The target is a KilA N-terminal/APSES-type helix-turn-helix DNA-binding domain-containing protein from Cyanobacteriota, and the sequence here may be just one domain of it.

Target sequence: MDLDIPLHLILAAMSDEGGMFKKTSAADFCARWTLDKKGVAIDQRGYREASKALLSELTGYQTTSTNIWLSDRERTPELVEKYLTLVDLVWMAEKLKEKAVDDSAKDM

The site of interest is mostly helical and mixes nonpolar side chains with charged ones. The binder is a 71-residue miniprotein with two helices.

Starting design: MTREELIKKLEKINKKNEEYLKEAKELVKKAKDSDKEEAYKLIIKILIKAIKIKENIKEEIDTIVEFLKNS

Predicted complex (target, then binder):
Amino acid sequence: MDLDIPLHLILAAMSDEGGMFKKTSAADFCARWTLDKKGVAIDQRGYREASKALLSELTGYQTTSTNIWLSDRERTPELVEKYLTLVDLVWMAEKLKEKAVDDSAKDM
Amino acid sequence: MTREELIKKLEKINKKNEEYLKEAKELVKKAKDSDKEEAYKLIIKILIKAIKIKENIKEEIDTIVEFLKNS
Repeated sequence: MDLDIPLHLILAAMSDEGGMFKKTSAADFCARWTLDKKGVAIDQRGYREASKALLSELTGYQTTSTNIWLSDRERTPELVEKYLTLVDLVWMAEKLKEKAVDDSAKDM
Repeated sequence: MTREELIKKLEKINKKNEEYLKEAKELVKKAKDSDKEEAYKLIIKILIKAIKIKENIKEEIDTIVEFLKNS
């Protein structure tokens, strides 16, 4: 019996095609986060370089790889897209938490 | 629950998720040198981390909602 991986976690992981863990492309991820994390908007000079750097910092891959991911989703490893989805989820949850705390101060 | 107690609880849960992200990052690094069969095993490990992260985020949201209802 493998006690390190509970059955409900295995079943949830196997049901991923049902949409529980939707993948993000690297391009879509950077569209949501490069401005916030690097200070460069999508329409500013340097956006692609900032996005390549952000992805490299997050994944540990070289910018030659992260450059490919921004242009060609099909050459992006599935594992990388799964990881970026986790980062996206955690970062969105942190922003929602900050907004909720801020709004509670205003509504009081 | 006070606002300070809420913030401390959320920070504690956040720290657990940061550790899961660190573990997931190490799995991504292993994938650089992995063949297809090993990469599949790494994907399952990452999905399990995702489930644990989602459970922690649900706890954070439930905590915030309860705080707002009682404040």

All structures and shifts in binding described here come from computation, not measurement. Each variant is made from the best design so far, the incumbent, and compared with it. The first incumbent is the starting design, which has no reliable placement on the target.

## Variant 1: N14H

Binder N14 sits in helix 1, with no known target partner. Does N14H raise, lower or preserve binding?

Prediction: It lowers binding. The binder still lacks a dependable pose, so contacts cannot explain why histidine fares worse. N14 stays.

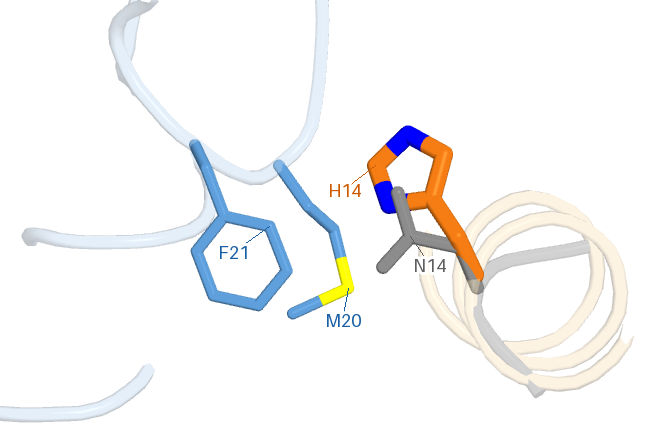
N14H near target M20 and F21, with the old binder laid onto the new pose, the old side chain gray, the new one orange and target residues blue. Throughout, dashed lines are the polar contacts of just the one model drawn; the text counts only contacts that most of the models share.

## Variant 2: L47K+I57K

Binder L47 and I57 are nonpolar residues of helix 2, neither with an assignable contact. Would L47K+I57K compromise the binder's hold?

Prediction: Yes, it probably would, and the pair is dropped. Placement remains uncertain. Two lysines may spoil a nonpolar surface needed for folding or binding.

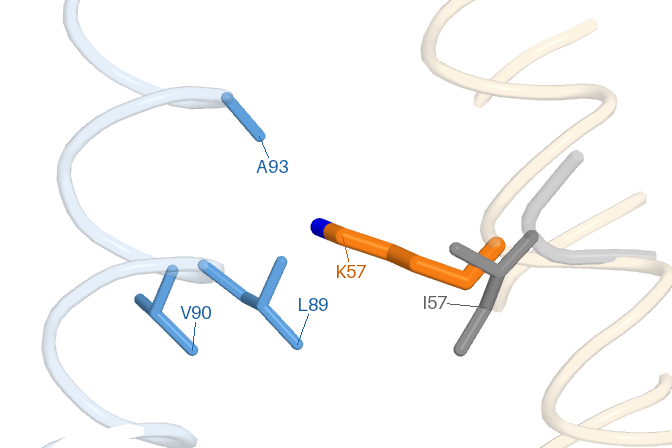
I57K near target L89, V90 and A93, with the old binder laid onto the new pose.

## Variant 3: E18D+I46A

These changes shorten binder E18 in helix 1 and I46 in helix 2, whose partners are undefined. Is E18D+I46A beneficial, detrimental or neutral?

Prediction: Detrimental, so neither is kept. No clear pose emerges. Aspartate favors helices less than glutamate, and alanine offers less packing surface than isoleucine, so either could contribute.

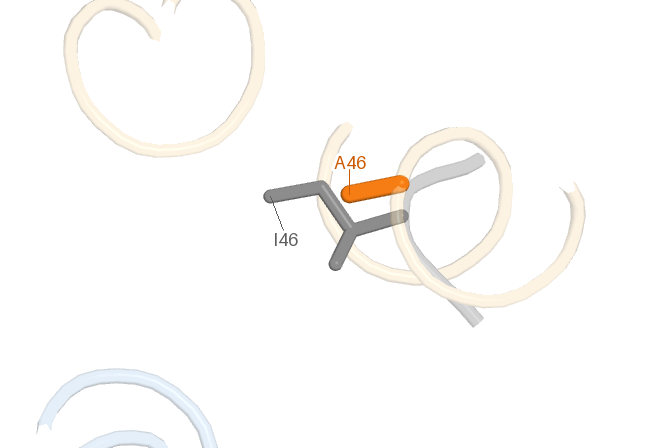
I46A, with the old binder laid onto the new pose and no target residue near enough to draw.

## Variant 4: L10Y

Binder L10, in helix 1, has no established contact either. Would ordering L10Y give you a better binder?

Prediction: No, a worse one, and leucine stays. A bulky ring with a hydroxyl may fit poorly here, but there is no trustworthy pose to check that against.

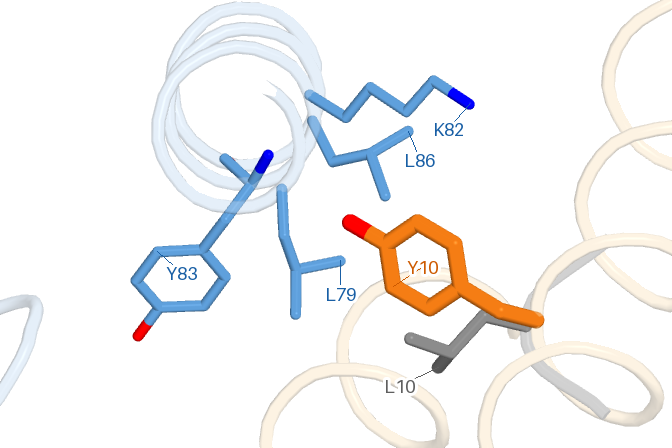
L10Y near target L79, K82, Y83 and L86, with the old binder laid onto the new pose.

## Variant 5: R3Q+K52S

This pair removes a positive charge from each binder helix, at positions with unresolved contacts. Is R3Q+K52S a stronger binder than the incumbent?

Prediction: No, weaker. The complex is still too uncertain to suggest why, and the starting design remains the incumbent.

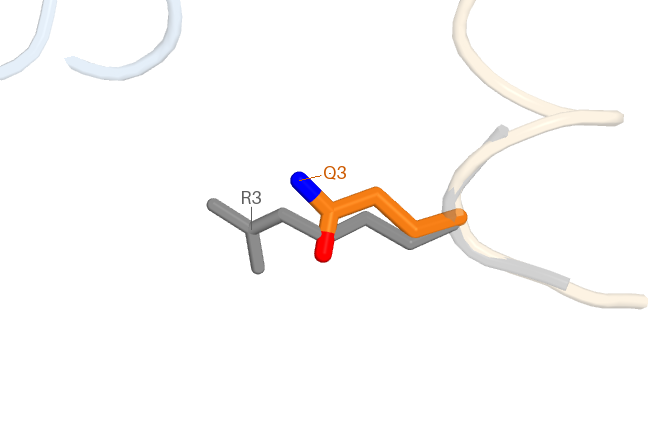
R3Q, with the old binder laid onto the new pose and no target residue within drawing range.

## Variant 6: L6F

Binder L6 lies early in helix 1, with no identifiable partner. Is the larger, aromatic side chain of L6F worth trying?

Prediction: Probably, yes. A large gain in binding is expected, and L6F is carried forward. The binder now has a well-defined pose, in which F6 just grazes target A100. So light a contact hardly explains the gain. The ring may instead help settle the two helices into an arrangement that suits the target.

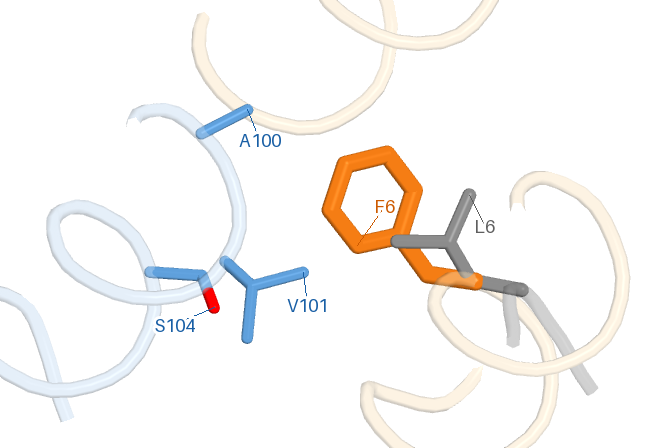
L6F beside target A100, V101 and S104.

## Variant 7: I51R+L68F

In helix 2, binder I51 rests against target L9 and A13, and binder L68 against target S104. Does I51R+L68F raise, lower or preserve binding?

Prediction: It lowers binding sharply and is discarded. The defined pose is lost. Arginine may be unwelcome among nonpolar neighbors, or phenylalanine may crowd the end of the helix, and this variant cannot separate the two.

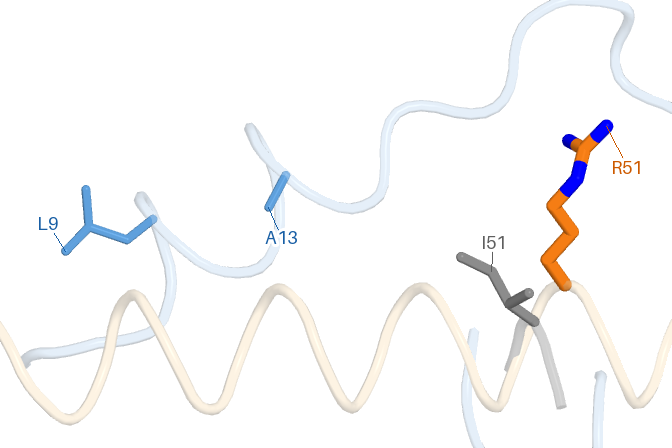
I51R beside target L9 and A13.

## Variant 8: I7M+L27M

In helix 1, binder I7 leans on target V101, while binder L27 brushes target L79. Would I7M+L27M compromise the hold?

Prediction: Yes, probably severely, so the incumbent stands. The binder can no longer be placed reliably. Both changes keep nonpolar character, which suggests that shape matters: flexible methionine may be a poor substitute for a branched side chain at one or both positions.

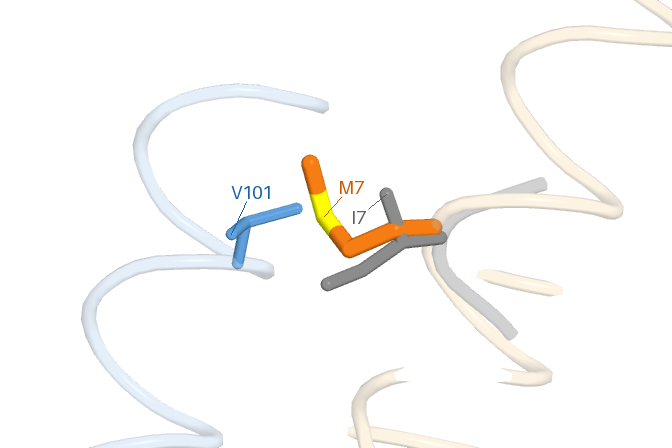
I7M near target V101, with the variant laid onto the earlier design's pose.

## Variant 9: N17K

Binder N17, midway along helix 1, lies against target V90. Which label fits N17K: beneficial, detrimental or neutral?

Prediction: Strongly detrimental, and N17 stays. This change alone is enough to leave the pose uncertain. A long, charged lysine probably suits the space beside the valine less well than a compact, neutral amide.

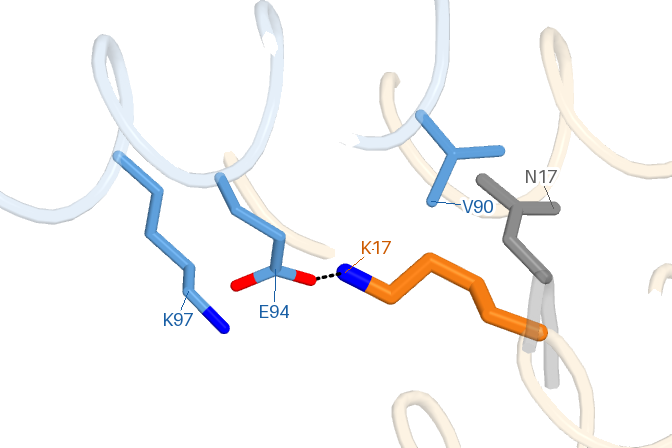
N17K beside target V90, E94 and K97.

## Variant 10: F6W+I48R

Binder F6 lightly touches target A100, and binder I48, in helix 2, sits against target I5. Would ordering F6W+I48R give you a better binder?

Prediction: No, a far worse one, with no dependable pose. Tryptophan may be too large for position 6, or arginine may disrupt a nonpolar contact. Neither can be blamed alone, and both are dropped.

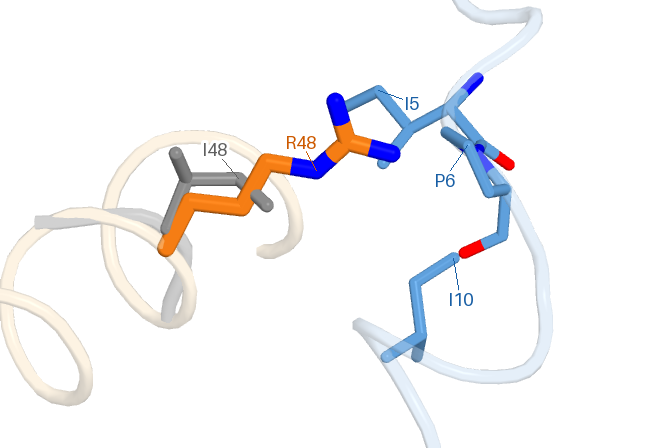
I48R near target I5, P6 and I10, with the variant laid onto the earlier design's pose.

## Variant 11: A50G+K54T

In helix 2, binder A50 meets target L86, while binder K54 has no lasting target partner. Is A50G+K54T stronger than the incumbent?

Prediction: Yes, much stronger, and both changes are kept. G50 lightly touches target F21 and L86, and T54 skims target M20, F21 and L89. Elsewhere, binder Y40 gains target M14, binder I48 gains target L3, binder I43 moves from target K82 to E78, and binder I51 loses target A13. Smaller side chains and one less charge may let the helix settle better on this nonpolar patch, though each change's share is unknown.

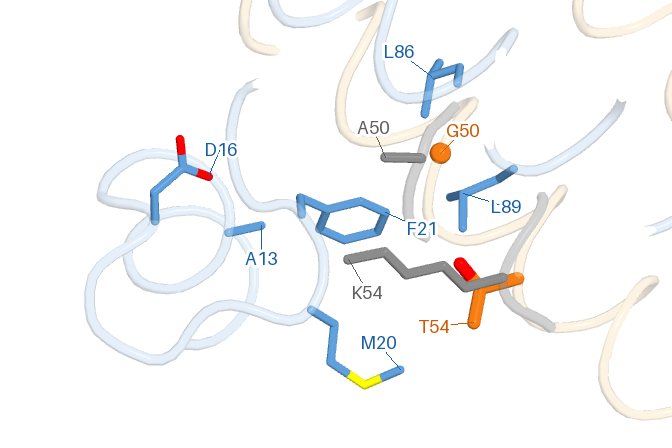
A50G+K54T among target A13, D16, M20, F21, L86 and L89.

## Variant 12: S71N

Binder S71, in the loop that ends the chain, just reaches target D107. Is S71N worth making?

Prediction: Not for binding, as no real change is expected. N71 holds no steady contact, while binder I61 picks up target L96. The tip of the chain probably contributes little, and serine stays.

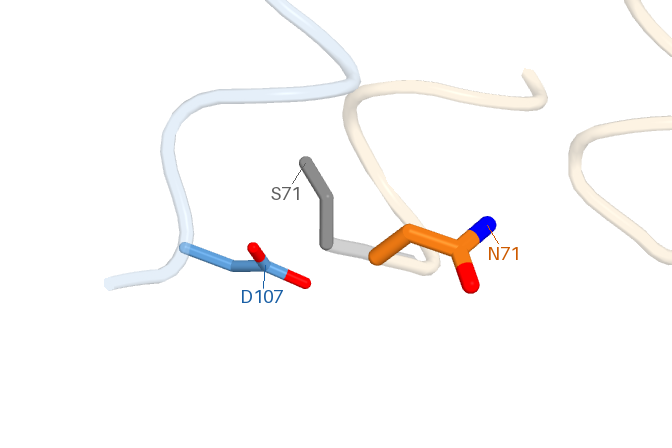
S71N beside target D107.

## Variant 13: E18R+K29M

In helix 1, binder E18 grazes target V90, and binder K29 grazes target T59. Does E18R+K29M raise, lower or preserve binding?

Prediction: It raises binding, and this variant becomes the incumbent. R18 forms a salt bridge with target E94, while M29 keeps the faint contact with target T59. Binder N14 also gains target E94, although binder I48 loses target L3 and binder I51 loses target I5 and F21. Turning a negative charge positive near a glutamate is a plausible benefit, but E18R is not tested alone.

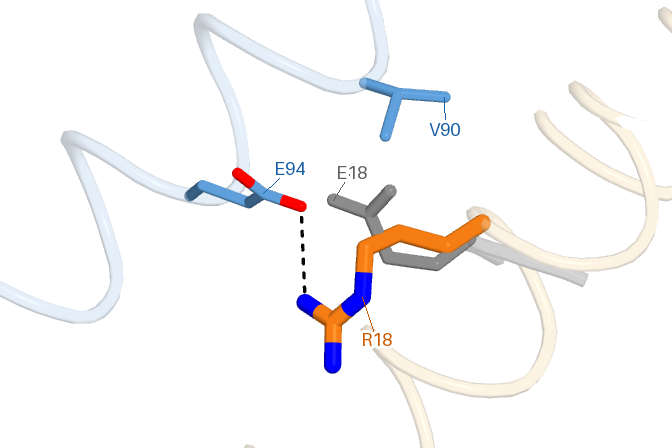
E18R beside target V90 and E94.

## Variant 14: K32Q+T54I

Binder K32, late in helix 1, lies against target Y61, and binder T54 brushes target M20 and L89. Would K32Q+T54I compromise the hold?

Prediction: Unlikely. The hold probably stays the same, and the incumbent remains. Q32 still meets target Y61, and I54 nestles against target M20 and F21, but binder I46 loses target Y83. Packing gained in one place may be offset in another.

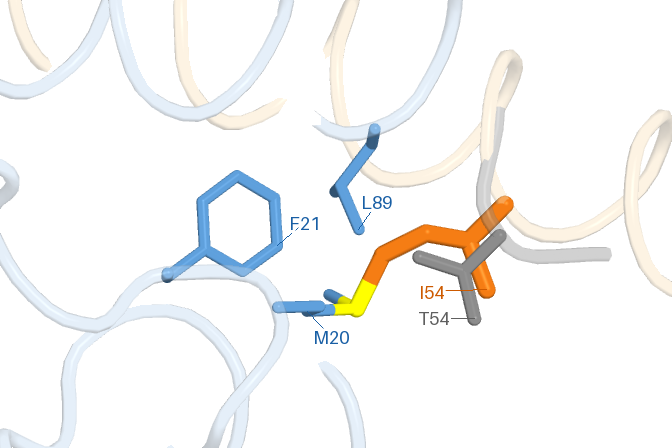
T54I beside target M20, F21 and L89.

## Variant 15: I43S

Binder I43, in helix 2, rests on target E78 and L79. Is I43S beneficial, detrimental or neutral?

Prediction: Neutral, and it is not adopted. S43 forms a hydrogen bond to target K82, and binder I51 regains target F21. Meanwhile binder L42, I46 and L47 lose target L79, Y83 and K82, respectively. The new contacts seem to make up for the lost packing.

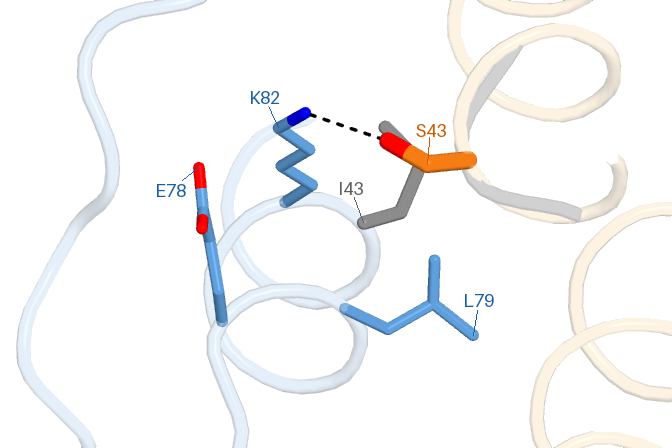
I43S beside target E78, L79 and K82.

## Variant 16: Y40F+I51M

In the incumbent's helix 2, Y40 has no persistent target contact, and I51 sits against target L9. Would ordering Y40F+I51M give you a better binder?

Prediction: No, an equivalent one, so neither change is kept. Neither new side chain touches the target consistently, while binder L68 gains target D103. The contact with target L9 appears dispensable in this setting.

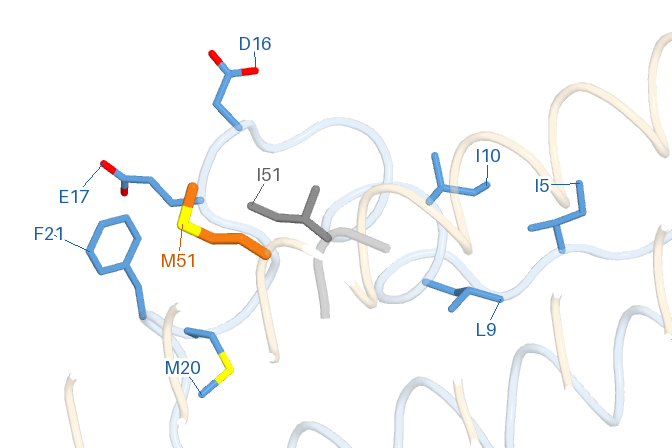
I51M among target I5, L9, I10, D16, E17, M20 and F21.

## Variant 17: M29Q+T54F

Binder M29 skims target T59, and binder T54 skims target M20 and L89. Is M29Q+T54F stronger than the incumbent?

Prediction: No, equivalent, and the incumbent stands. Q29 lightly touches target T59 and G60, F54 lies against target M20, and binder I51 regains target F21. Position 54 seems to accept even a large ring, so small size there is unlikely to explain the gain in variant 11.

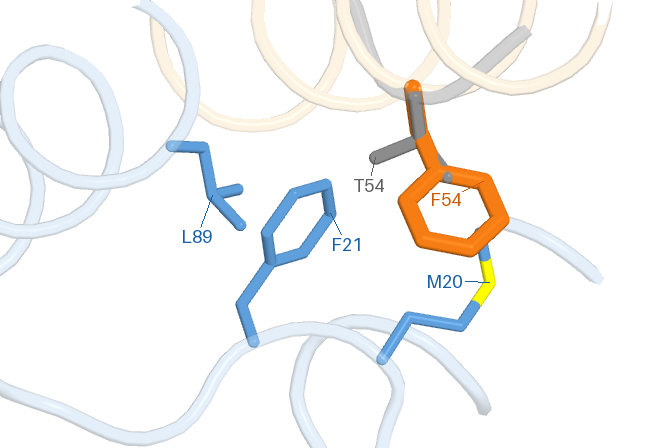
T54F beside target M20, F21 and L89.

## Variant 18: M29R+E60A

Binder M29 has only its glancing contact with target T59, and binder E60, in helix 2, brushes target A93 and K97. Is M29R+E60A worth making?

Prediction: Not for binding, which is expected to stay about level, so the pair is set aside. Neither R29 nor A60 keeps a stable target contact, suggesting that both positions are peripheral.

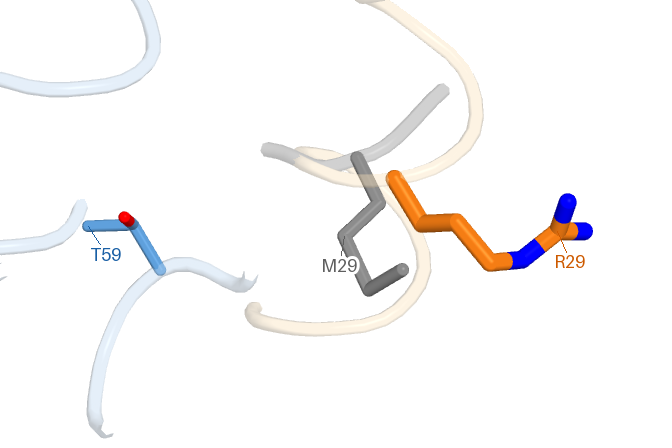
M29R beside target T59.

## What the target wants

The best design is variant 13, which carries L6F+E18R+K29M+A50G+K54T. It is predicted to bind far better than the starting design, with a confidently modelled interface.

Final design: MTREEFIKKLEKINKKNREYLKEAKELVMKAKDSDKEEAYKLIIKILIKGIKITENIKEEIDTIVEFLKNS

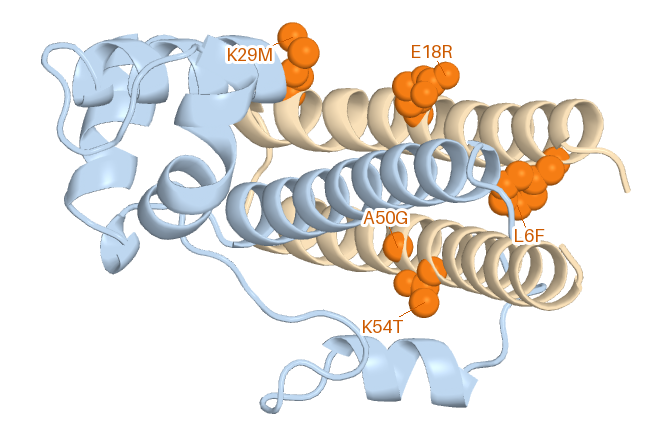
The whole final complex, with the target pale blue, the binder pale orange and side chains that differ from the start as orange spheres.

The predictions favor a long, mostly nonpolar face built from both helices. On helix 1, binder F6, I7 and L10 meet target A100, V101 and K97, while binder L21, A24 and V28 cover a patch that includes target L79, Y83, L86, V87 and V90. On helix 2, binder L42, I43, I46 and L47 gather around target L79 and K82. Binder I53, I57, I64, F67 and L68 continue the strip from target L86 to S104.

Polar contacts complete the modelled interface. Binder E11 and R18 form salt bridges with target K97 and E94, respectively. Binder R3 hydrogen-bonds to target S104 and the backbone of target V101, and binder K25 to the backbone of target E57.

Single changes to the binder favor phenylalanine over leucine at 6, leucine over tyrosine at 10, and keeping asparagine at 14 and 17. Paired changes favor glycine at 50 with an uncharged residue at 54, where threonine, isoleucine and phenylalanine fare similarly. They also favor arginine at 18 with methionine at 29, although 29 appears tolerant, as do 43 and 71.

The predictions argue against lysine at binder position 17. Less certainly, because the changes come in pairs, they discourage positive charges at 47, 48, 51 and 57, methionine at 7 and 27, and tryptophan at 6. Overall, they favor preserving the shape of the nonpolar face and placing charges where the target offers an opposite one.